Target, 8-oxo-dGTP diphosphatase from the Terrabacteria group: MSKKTINVVAAAIEKDGKIFCAQRPEGKSLGGFWEFPGGKLENGESEEQALLREIQEEFNAEIEIIEFINEASYEYDFGTVTMKTFLCKLLSDQLDLLEHQDSLWLSPNELSSLNWAPVDRPAVELLRKK

Starting binder, a 121-residue nanobody: EVQLVESGGRLVRTGGSLRLSCAASGFTFSDYDMGWFRQAPGKEREVVAAIFLDDGETWHADFVKGRFTISRDNAKNTVYLQMNSLKPEDTAVYYCAANPWPKKASGKEYWGQGTQVTVSS

Co-folded model of the target and the binder:
């Protein structure tokens, strides 16, 4: 099977002890599922460059990458998504929902209440145990 | 404004052939992975075939392997699905999509409105 591997980066953005959670819009892949925002690397970008760009594009916001959380993979019909998730600090005032349908700021012990996309679930578990 | 417009869907007999087209506008077509999906009544949408940006590599679902072929023409901003040896099970609305990968956030994921394919006995 010649399945494609898609490499993405994601940000678990923290502010005042809470983590930013974003809901995928209905009508898109995994519509209605919750995720840590991010996306695919472009044009020879480093992982850091891609993550900063994605957050600016999707939320008009600035972040600082603090540390690596994990790398996880999930196999879908068309291929495998491999995601590196980073803990980030919000530098700007707020996150504007330019593409996502909803958002929440949740404490770590509240994270499990959401229906997370499969590839995000390992990072959610790690953050919840802190 | 981004648009993906599918065309070519129609009624065909079992064993027949059909070529679907998806015309894209409003974005740099050559920078996107493209896919064909289908949704039959009462079923979830499923991926049929994909063509990837970085090396032009294609993927086809096992249920269409050997019968369907995805291709793209970057000069015409168009992705195609050649459908041969059609079966009644292939009856569905067929959608094209740009970067429809589950983890990618919504900003650069686009979907067409769909074109109906009906395969009769």
């Amino acid at each position: 099977m010649s399945k494609k591997t898609i490499n993405v980066v994601a940000a678990a953005i923290e502010k005042d002890g809470k983590i930013f959670c974003a809901q995928r819009p209905e009508g898109k892949s995994l519509g209605g599922f919750w995720e840590f925002p991010g996306g695919k690397l472009e044009n020879g970008e480093s992982e850091e460059q891609a993550l900063l760009r994605e957050i600016q594009e999707e939320f008009n916001a600035e972040i600082e990458i603090i540390e690596f959380i994990n790398e996880a993979s999930y196999e879908y019909d068309f291929g495998t998504v491999t995601m590196k998730t980073f803990l980030c600090k919000l530098l700007s005032d707020q996150l504007d929902l330019l593409e996502h349908q909803d958002s929440l700021w949740l404490s770590p012990n509240e994270l499990s209440s959401l229906n997370w996309a499969p590839v995000d679930r390992p990072a959610v578990e790690l953050l919840r145990k802190k | 404004e981004v648009q993906l417009v599918e065309s070519g869907g129609r009624l065909v007999r079992t064993g027949g052939s059909l070529r679907l087209s998806c015309a894209a506008s409003g974005f740099t077509f050559s920078d996107y992975d493209m896919g064909w999906f289908r949704q039959a009544p009462g079923k979830e949408r499923e991926v049929v075939a994909a063509i990837f940006l970085d090396d032009g590599e294609t993927w086809h679902a096992d249920f269409v392997k050997g019968r369907f072929t995805i291709s793209r023409d970057n000069a015409k901003n168009t992705v195609y699905l050649q459908m041969n040896s059609l079966k009644p099970e292939d009856t569905a609305v067929y959608y094209c999509a740009a970067n429809p990968w589950p983890k990618k956030a919504s900003g650069k994921e686009y979907w067409g409105q769909g074109t109906q394919v009906t395969v009769s006995s």

The site on the target combined a hydrophobic patch (Ile6, Leu30, Tyr76, Phe78), an acidic region (Glu35, Glu54, Glu58, Glu99, Asp120) and a polar, basic stretch (Arg24, Lys28, Ser29). The binder's CDR3 reached all three, while CDR2 lay against target Lys4, Asp77 and Phe78. Numbering runs sequentially along each chain and follows no antibody scheme. All structures and outcomes were computed, and none was measured.

The Glu57Ser, Pro102Val, Glu109Ala variant was predicted to bind worse than the starting design. Binder Pro102 had rested on the hydrophobic patch, and Glu109 had formed a salt bridge with target Arg24 and hydrogen bonds with Ser29, whereas binder Glu57 only grazed target Ser2. The variant had no reliable pose, so the CDR3 swaps were likely causes only by inference.

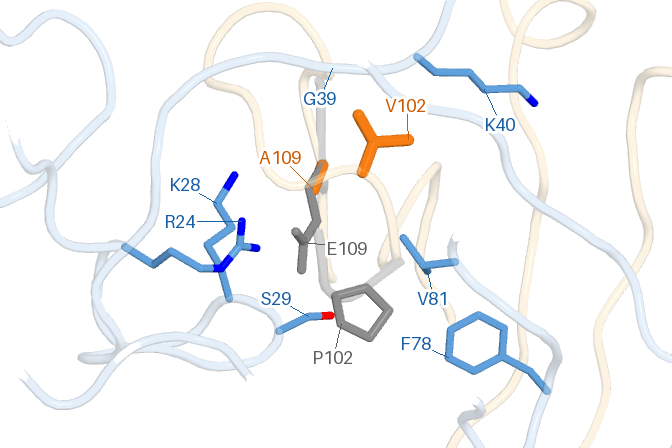
Pro102Val and Glu109Ala are overlaid on the earlier pose near target Arg24, Ser29 and Phe78, with old side chains gray, new ones orange and target residues blue. The close-ups each come from a single predicted structure, whose polar contacts are dashed; the text goes by what most predictions agree on, which may be fewer bonds.

Next to the starting design, the Ala105Ile, Glu109Ala variant was expected to bind worse. Binder Ala105 had sat in light contact with target Arg24, Glu35, Gly38, Glu58 and His100. A branched isoleucine may have crowded that mostly polar space, while alanine at 109 could not pair with Arg24. The new contacts were uncertain.

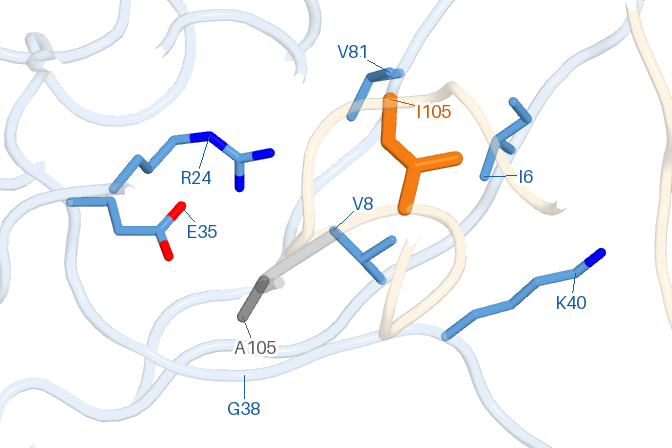
Ala105Ile is overlaid on the earlier pose among target Arg24, Glu35 and Gly38.

Phe52Asn with Glu109Asp was evaluated for its effect on binding, and the prediction was unfavorable. In CDR2, Phe52 had leaned against target Lys4. Asparagine offered less packing surface, and aspartate kept the charge at 109 but perhaps fell short of target Arg24 and Ser29. No dependable structure emerged to check either idea.

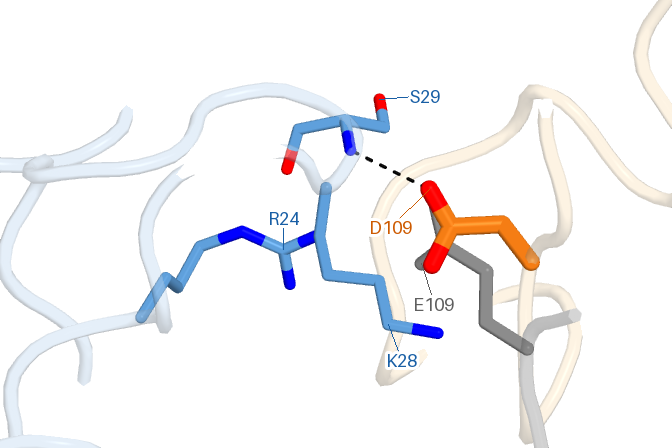
Glu109Asp is shown with target Arg24, Lys28 and Ser29.

Trp101Phe with Gly107Arg: a far better predicted binder. The smaller ring at 101 stayed on target Phe78 but left Ile6. Where binder Gly107 had only brushed target Glu99, arginine lay along Glu58, Leu98 and Glu99 and made a backbone hydrogen bond to Glu58, plausibly a good match for that acidic surface. Binder Lys104 also took over a hydrogen bond to the target's Phe36 backbone from Lys103, which lost its salt bridge to target Glu35. Neither swap could be credited alone, and both were carried forward in the best design so far.

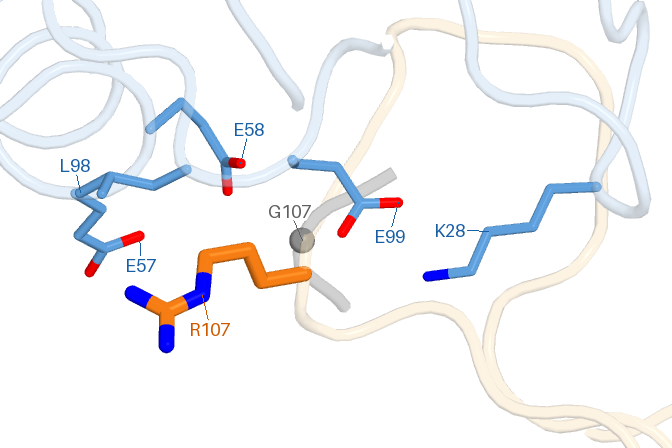
Gly107Arg is shown with target Glu58, Leu98 and Glu99.

The Phe52Tyr, Ala105Phe variant was predicted to bind far worse than this new best. Binder Ala105 now touched target His100 and hydrogen-bonded through its backbone to Glu35, where a phenyl ring may not have fitted. Tyrosine added a hydroxyl to the ring that had met target Lys4. The variant could not be placed with confidence.

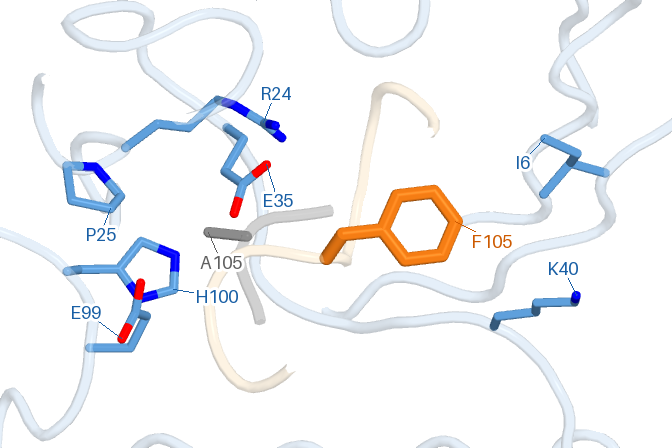
Ala105Phe is overlaid on the earlier pose near target Arg24, Glu35 and His100.

Next to the best design so far, the Asp33Glu, Phe52Asn, Ser106His variant was modelled as binding far worse. Asp33 in CDR1 had only skimmed target Lys40, Phe52 had covered target Lys4, and the Ser106 backbone had bonded to target Lys28. Lost aromatic packing or the bulk of histidine could have been responsible, but the pose was too uncertain to tell.

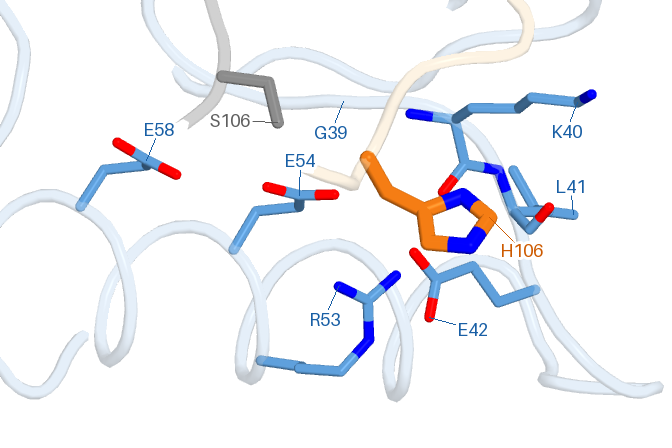
Ser106His is overlaid on the earlier pose near target Lys40, Glu42 and Glu54.

Pro102Ser, Arg107Gln and Glu109Val were evaluated together, and the computed effect on binding was strongly unfavorable. They removed the proline ring from the hydrophobic patch, the positive charge beside target Glu58 and Glu99, and the carboxylate near target Ser29. Without a trustworthy pose, these losses could not be weighed separately.

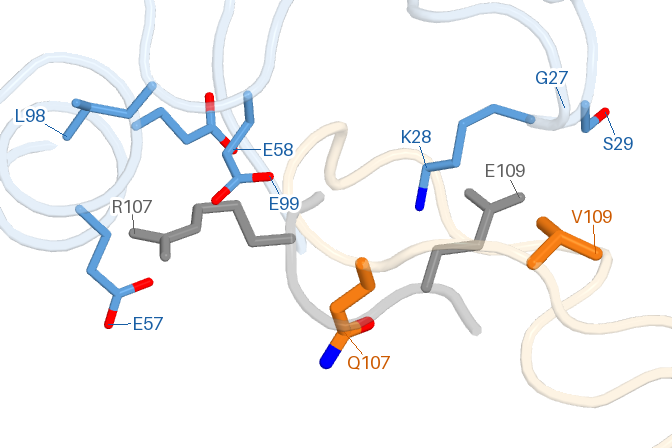
Arg107Gln and Glu109Val are shown with target Lys28, Ser29, Glu58 and Glu99.

Ala105Arg, Arg107Lys and Lys108His: a much worse predicted binder. Binder Lys108 had paired with target Glu42 despite the like charge of Arg53 nearby, and a mostly neutral histidine would probably weaken that pairing. Lysine preserved the charge at 107, while arginine may have been too long for 105. The binding geometry remained unresolved.

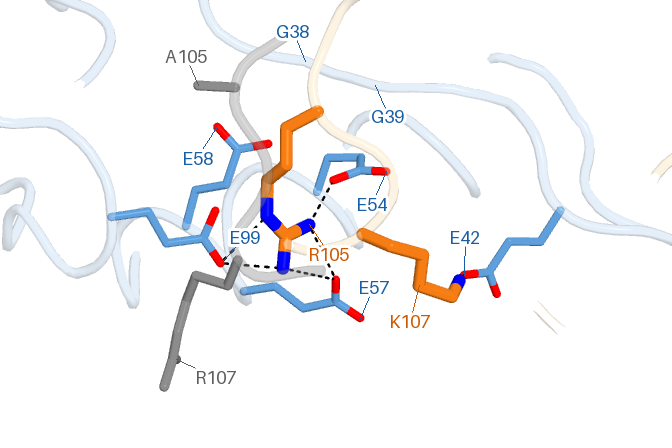
Ala105Arg and Arg107Lys are shown with target Glu54, Glu58 and Glu99.

The Trp59Ala, Lys103Asp, Lys104Asp variant was expected to bind far worse. Binder Trp59 had covered target Asp77 and Phe78, the Lys103 backbone had bonded to target Arg24, and Lys104 had formed a salt bridge with target Asp120. No clear pose resulted, but two aspartates would plausibly be repelled by the acidic region, and alanine could not replace the indole's surface.

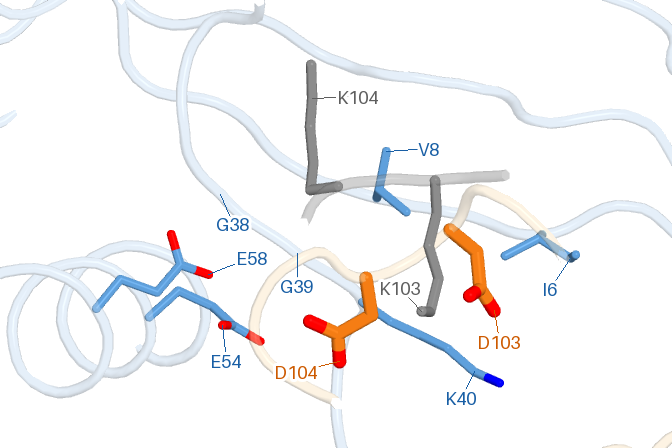
Lys103Asp and Lys104Asp are shown with target Val8, Lys40, Glu54 and Glu58.

Against the best design so far, the Lys104Trp, Arg107Lys, Glu109Tyr variant was computed to bind much worse. Binder Lys104 had fitted against target Glu35, Gly38, Gly39 and Met83. A rigid indole may have been too wide there, and tyrosine may have disrupted the hydrogen bonds to target Ser29, although the variant's own contacts could not be established.

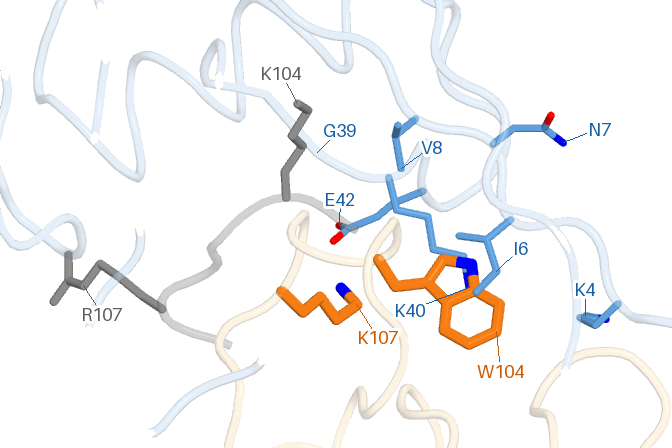
Lys104Trp and Arg107Lys are overlaid on the earlier pose near target Ile6, Val8, Lys40 and Glu42.

Arg107Tyr with Glu109Thr was assessed, and the predicted effect was strongly unfavorable. Tyrosine put a neutral ring where arginine had met target Glu58 and Glu99. Threonine could still form hydrogen bonds, but probably lacked glutamate's reach toward target Ser29. The model settled on no convincing arrangement.

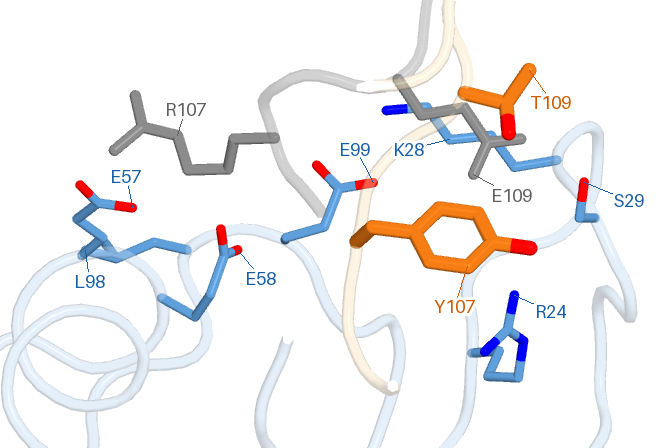
Arg107Tyr and Glu109Thr are overlaid on the earlier pose near target Arg24, Ser29, Glu58 and Glu99.

Phe52Asn with Ala105Ile: a far worse binder in the prediction. The pair took the ring away from target Lys4 and added bulk beside target Glu35 and His100, and left the pose in doubt. Both swaps had appeared in earlier unfavorable variants, though neither had been tried alone.

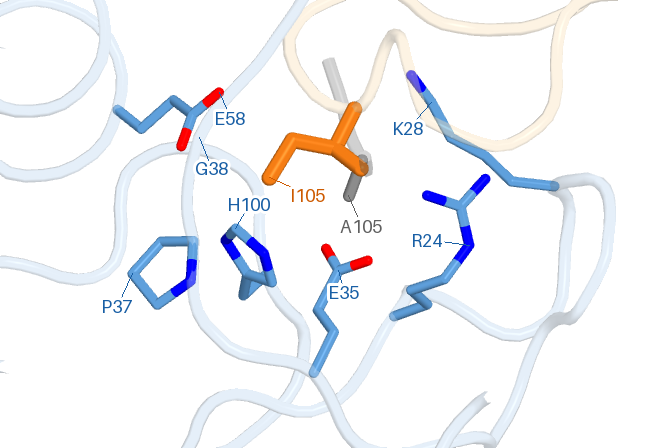
Ala105Ile is shown with target Glu35, Gly38 and His100.

The Pro102Gly, Arg107Leu, Lys108Asp variant was predicted to bind much worse. Glycine gave up the ring that had met target Leu30, Tyr76 and Phe78, and may have loosened CDR3. Leucine brought no charge to the acidic region, and aspartate would be expected to repel target Glu42. No firm structure was available to confirm this.

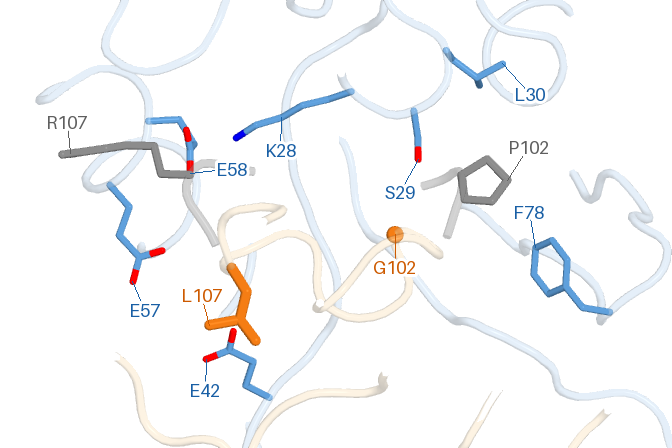
Pro102Gly and Arg107Leu are overlaid on the earlier pose near target Leu30, Glu58 and Phe78.

Next to the best design so far, the Trp59Lys, Pro100His, Lys108Gln variant was expected to bind far worse. Binder Trp59 had hydrogen-bonded to the target's Asp77 backbone, and the Pro100 backbone to target Ser29. The new placement was unreliable. Possible causes included losing the indole, freeing a backbone that proline had restrained, and giving up the salt bridge to target Glu42.

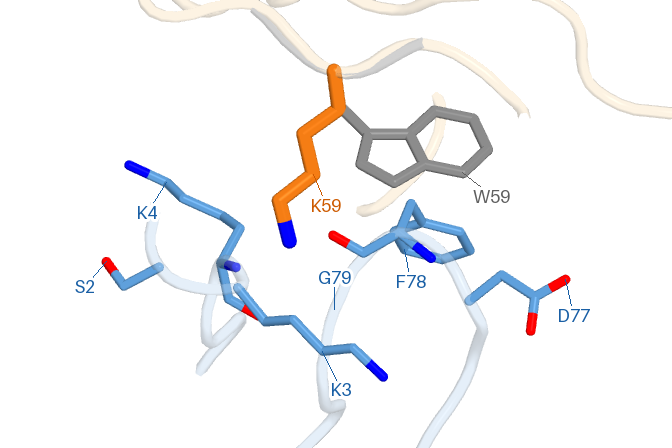
Trp59Lys is overlaid on the earlier pose near target Lys4, Asp77 and Phe78.

Phe101Val, Lys104Glu and Arg107Lys were evaluated, and the computed call was strongly unfavorable. Valine offered less surface to target Phe78, and glutamate reversed a charge that had suited target Glu35 and Asp120. Lysine at 107 lacked arginine's flat guanidinium group. Repulsion was a reasonable guess, but the complex was too poorly defined to show it.

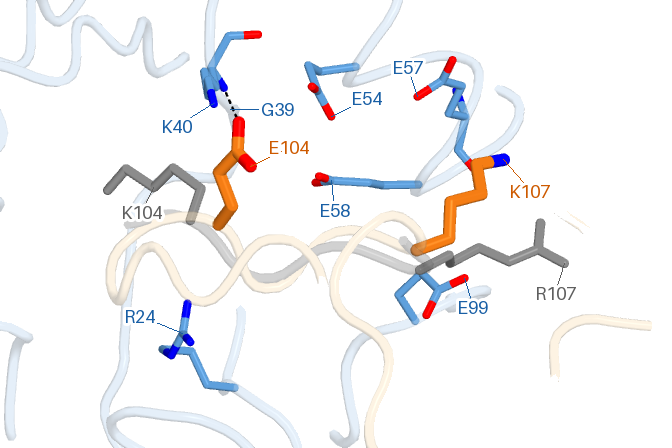
Lys104Glu and Arg107Lys are shown with target Lys40, Glu54, Glu58 and Glu99.

Lys104Ser, Ser106Pro and Arg107Gly: a better predicted binder. The pose shifted. Binder Pro106 kept the backbone hydrogen bond to target Lys28 and added packing against Pro25, Glu99 and His100. Ser104 gave up the lysine's contacts, including the salt bridge to target Asp120, and bonded through its backbone to Arg24. Gly107 lost the arginine's packing but made a backbone hydrogen bond to target Glu99.

Elsewhere, binder Asn99, Phe101 and Lys103 gained contacts with target Lys40, Ile6 and Val8, respectively, while binder Pro100, Lys103 and Ala105 lost backbone hydrogen bonds. Proline beside a flexible glycine may have favored a loop shape that no longer needed long, basic side chains at 104 and 107. All three swaps were carried forward.

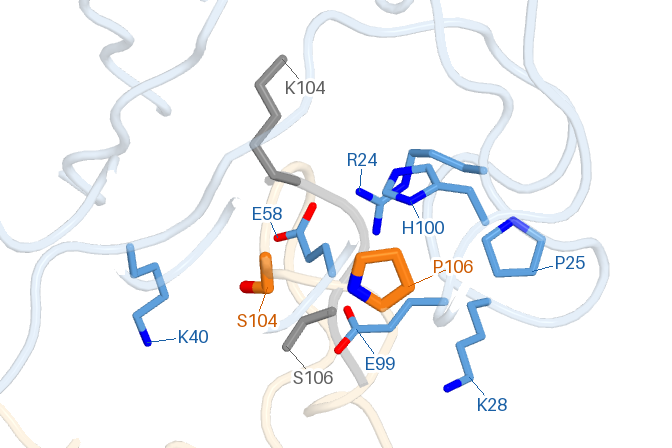
Lys104Ser and Ser106Pro are shown with target Arg24, Pro25, Lys28, Glu99 and His100.

The Trp59Pro, Phe101Leu, Ser104Thr variant was predicted to bind worse than that design. Binder Pro59 made no lasting contact where tryptophan had held target Asp77 and Phe78, and Leu101 kept target Ile6 but lost Phe78. Thr104 retained the bond to target Arg24 and also touched Lys40. Binder Val47, Ala50 and Ala105 gained packing against target Asp77, Phe78 and Glu58, respectively, apparently too little to replace the two aromatic side chains.

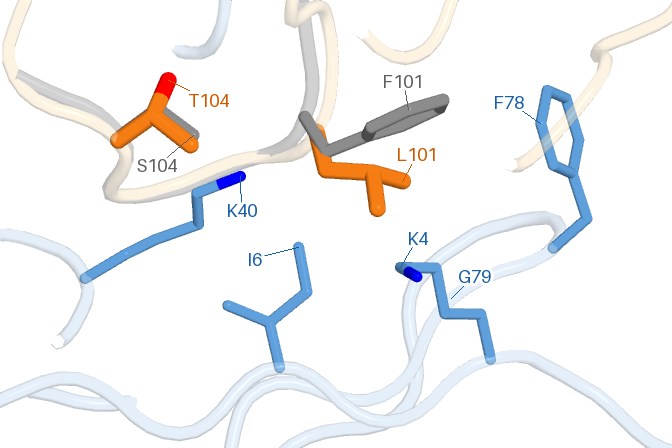
Phe101Leu and Ser104Thr are shown with target Ile6, Lys40 and Phe78.

The best design overall was predicted to bind far better than the start, with a confidently modelled interface. It carried Trp101Phe, Lys104Ser and Ser106Pro, and position 107 had returned to glycine.

Final binder: EVQLVESGGRLVRTGGSLRLSCAASGFTFSDYDMGWFRQAPGKEREVVAAIFLDDGETWHADFVKGRFTISRDNAKNTVYLQMNSLKPEDTAVYYCAANPFPKSAPGKEYWGQGTQVTVSS

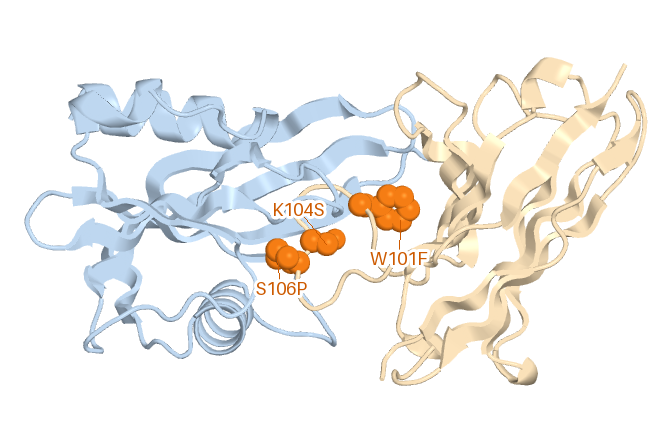
The whole final complex is shown with the target pale blue, the binder pale orange and the side chains that differ from the start as orange spheres.

The predictions favored a binder that covered the target's hydrophobic patch with rings: Trp59, Phe101 and Pro102 all met target Phe78. Around them they favored complementary charges, with binder Asp33 at target Lys40, Asp54 at Lys4 (also covered by binder Phe52), Lys103 at Glu35 and Asp120, and Lys108 at the target's Glu42 and Glu57. Binder Glu109 supplied a long acidic side chain for target Arg24 and Ser29. From 104 to 107, the best result came from a compact run of serine, alanine, proline and glycine, held by backbone hydrogen bonds and proline packing.

The predictions disfavored bulk at binder position 105, acidic residues at 103, 104 or 108, loss of the rings at 52, 59, 101 or 102, and every replacement tried for Glu109. Each variant combined several swaps, so these preferences remained inferences about the individual positions.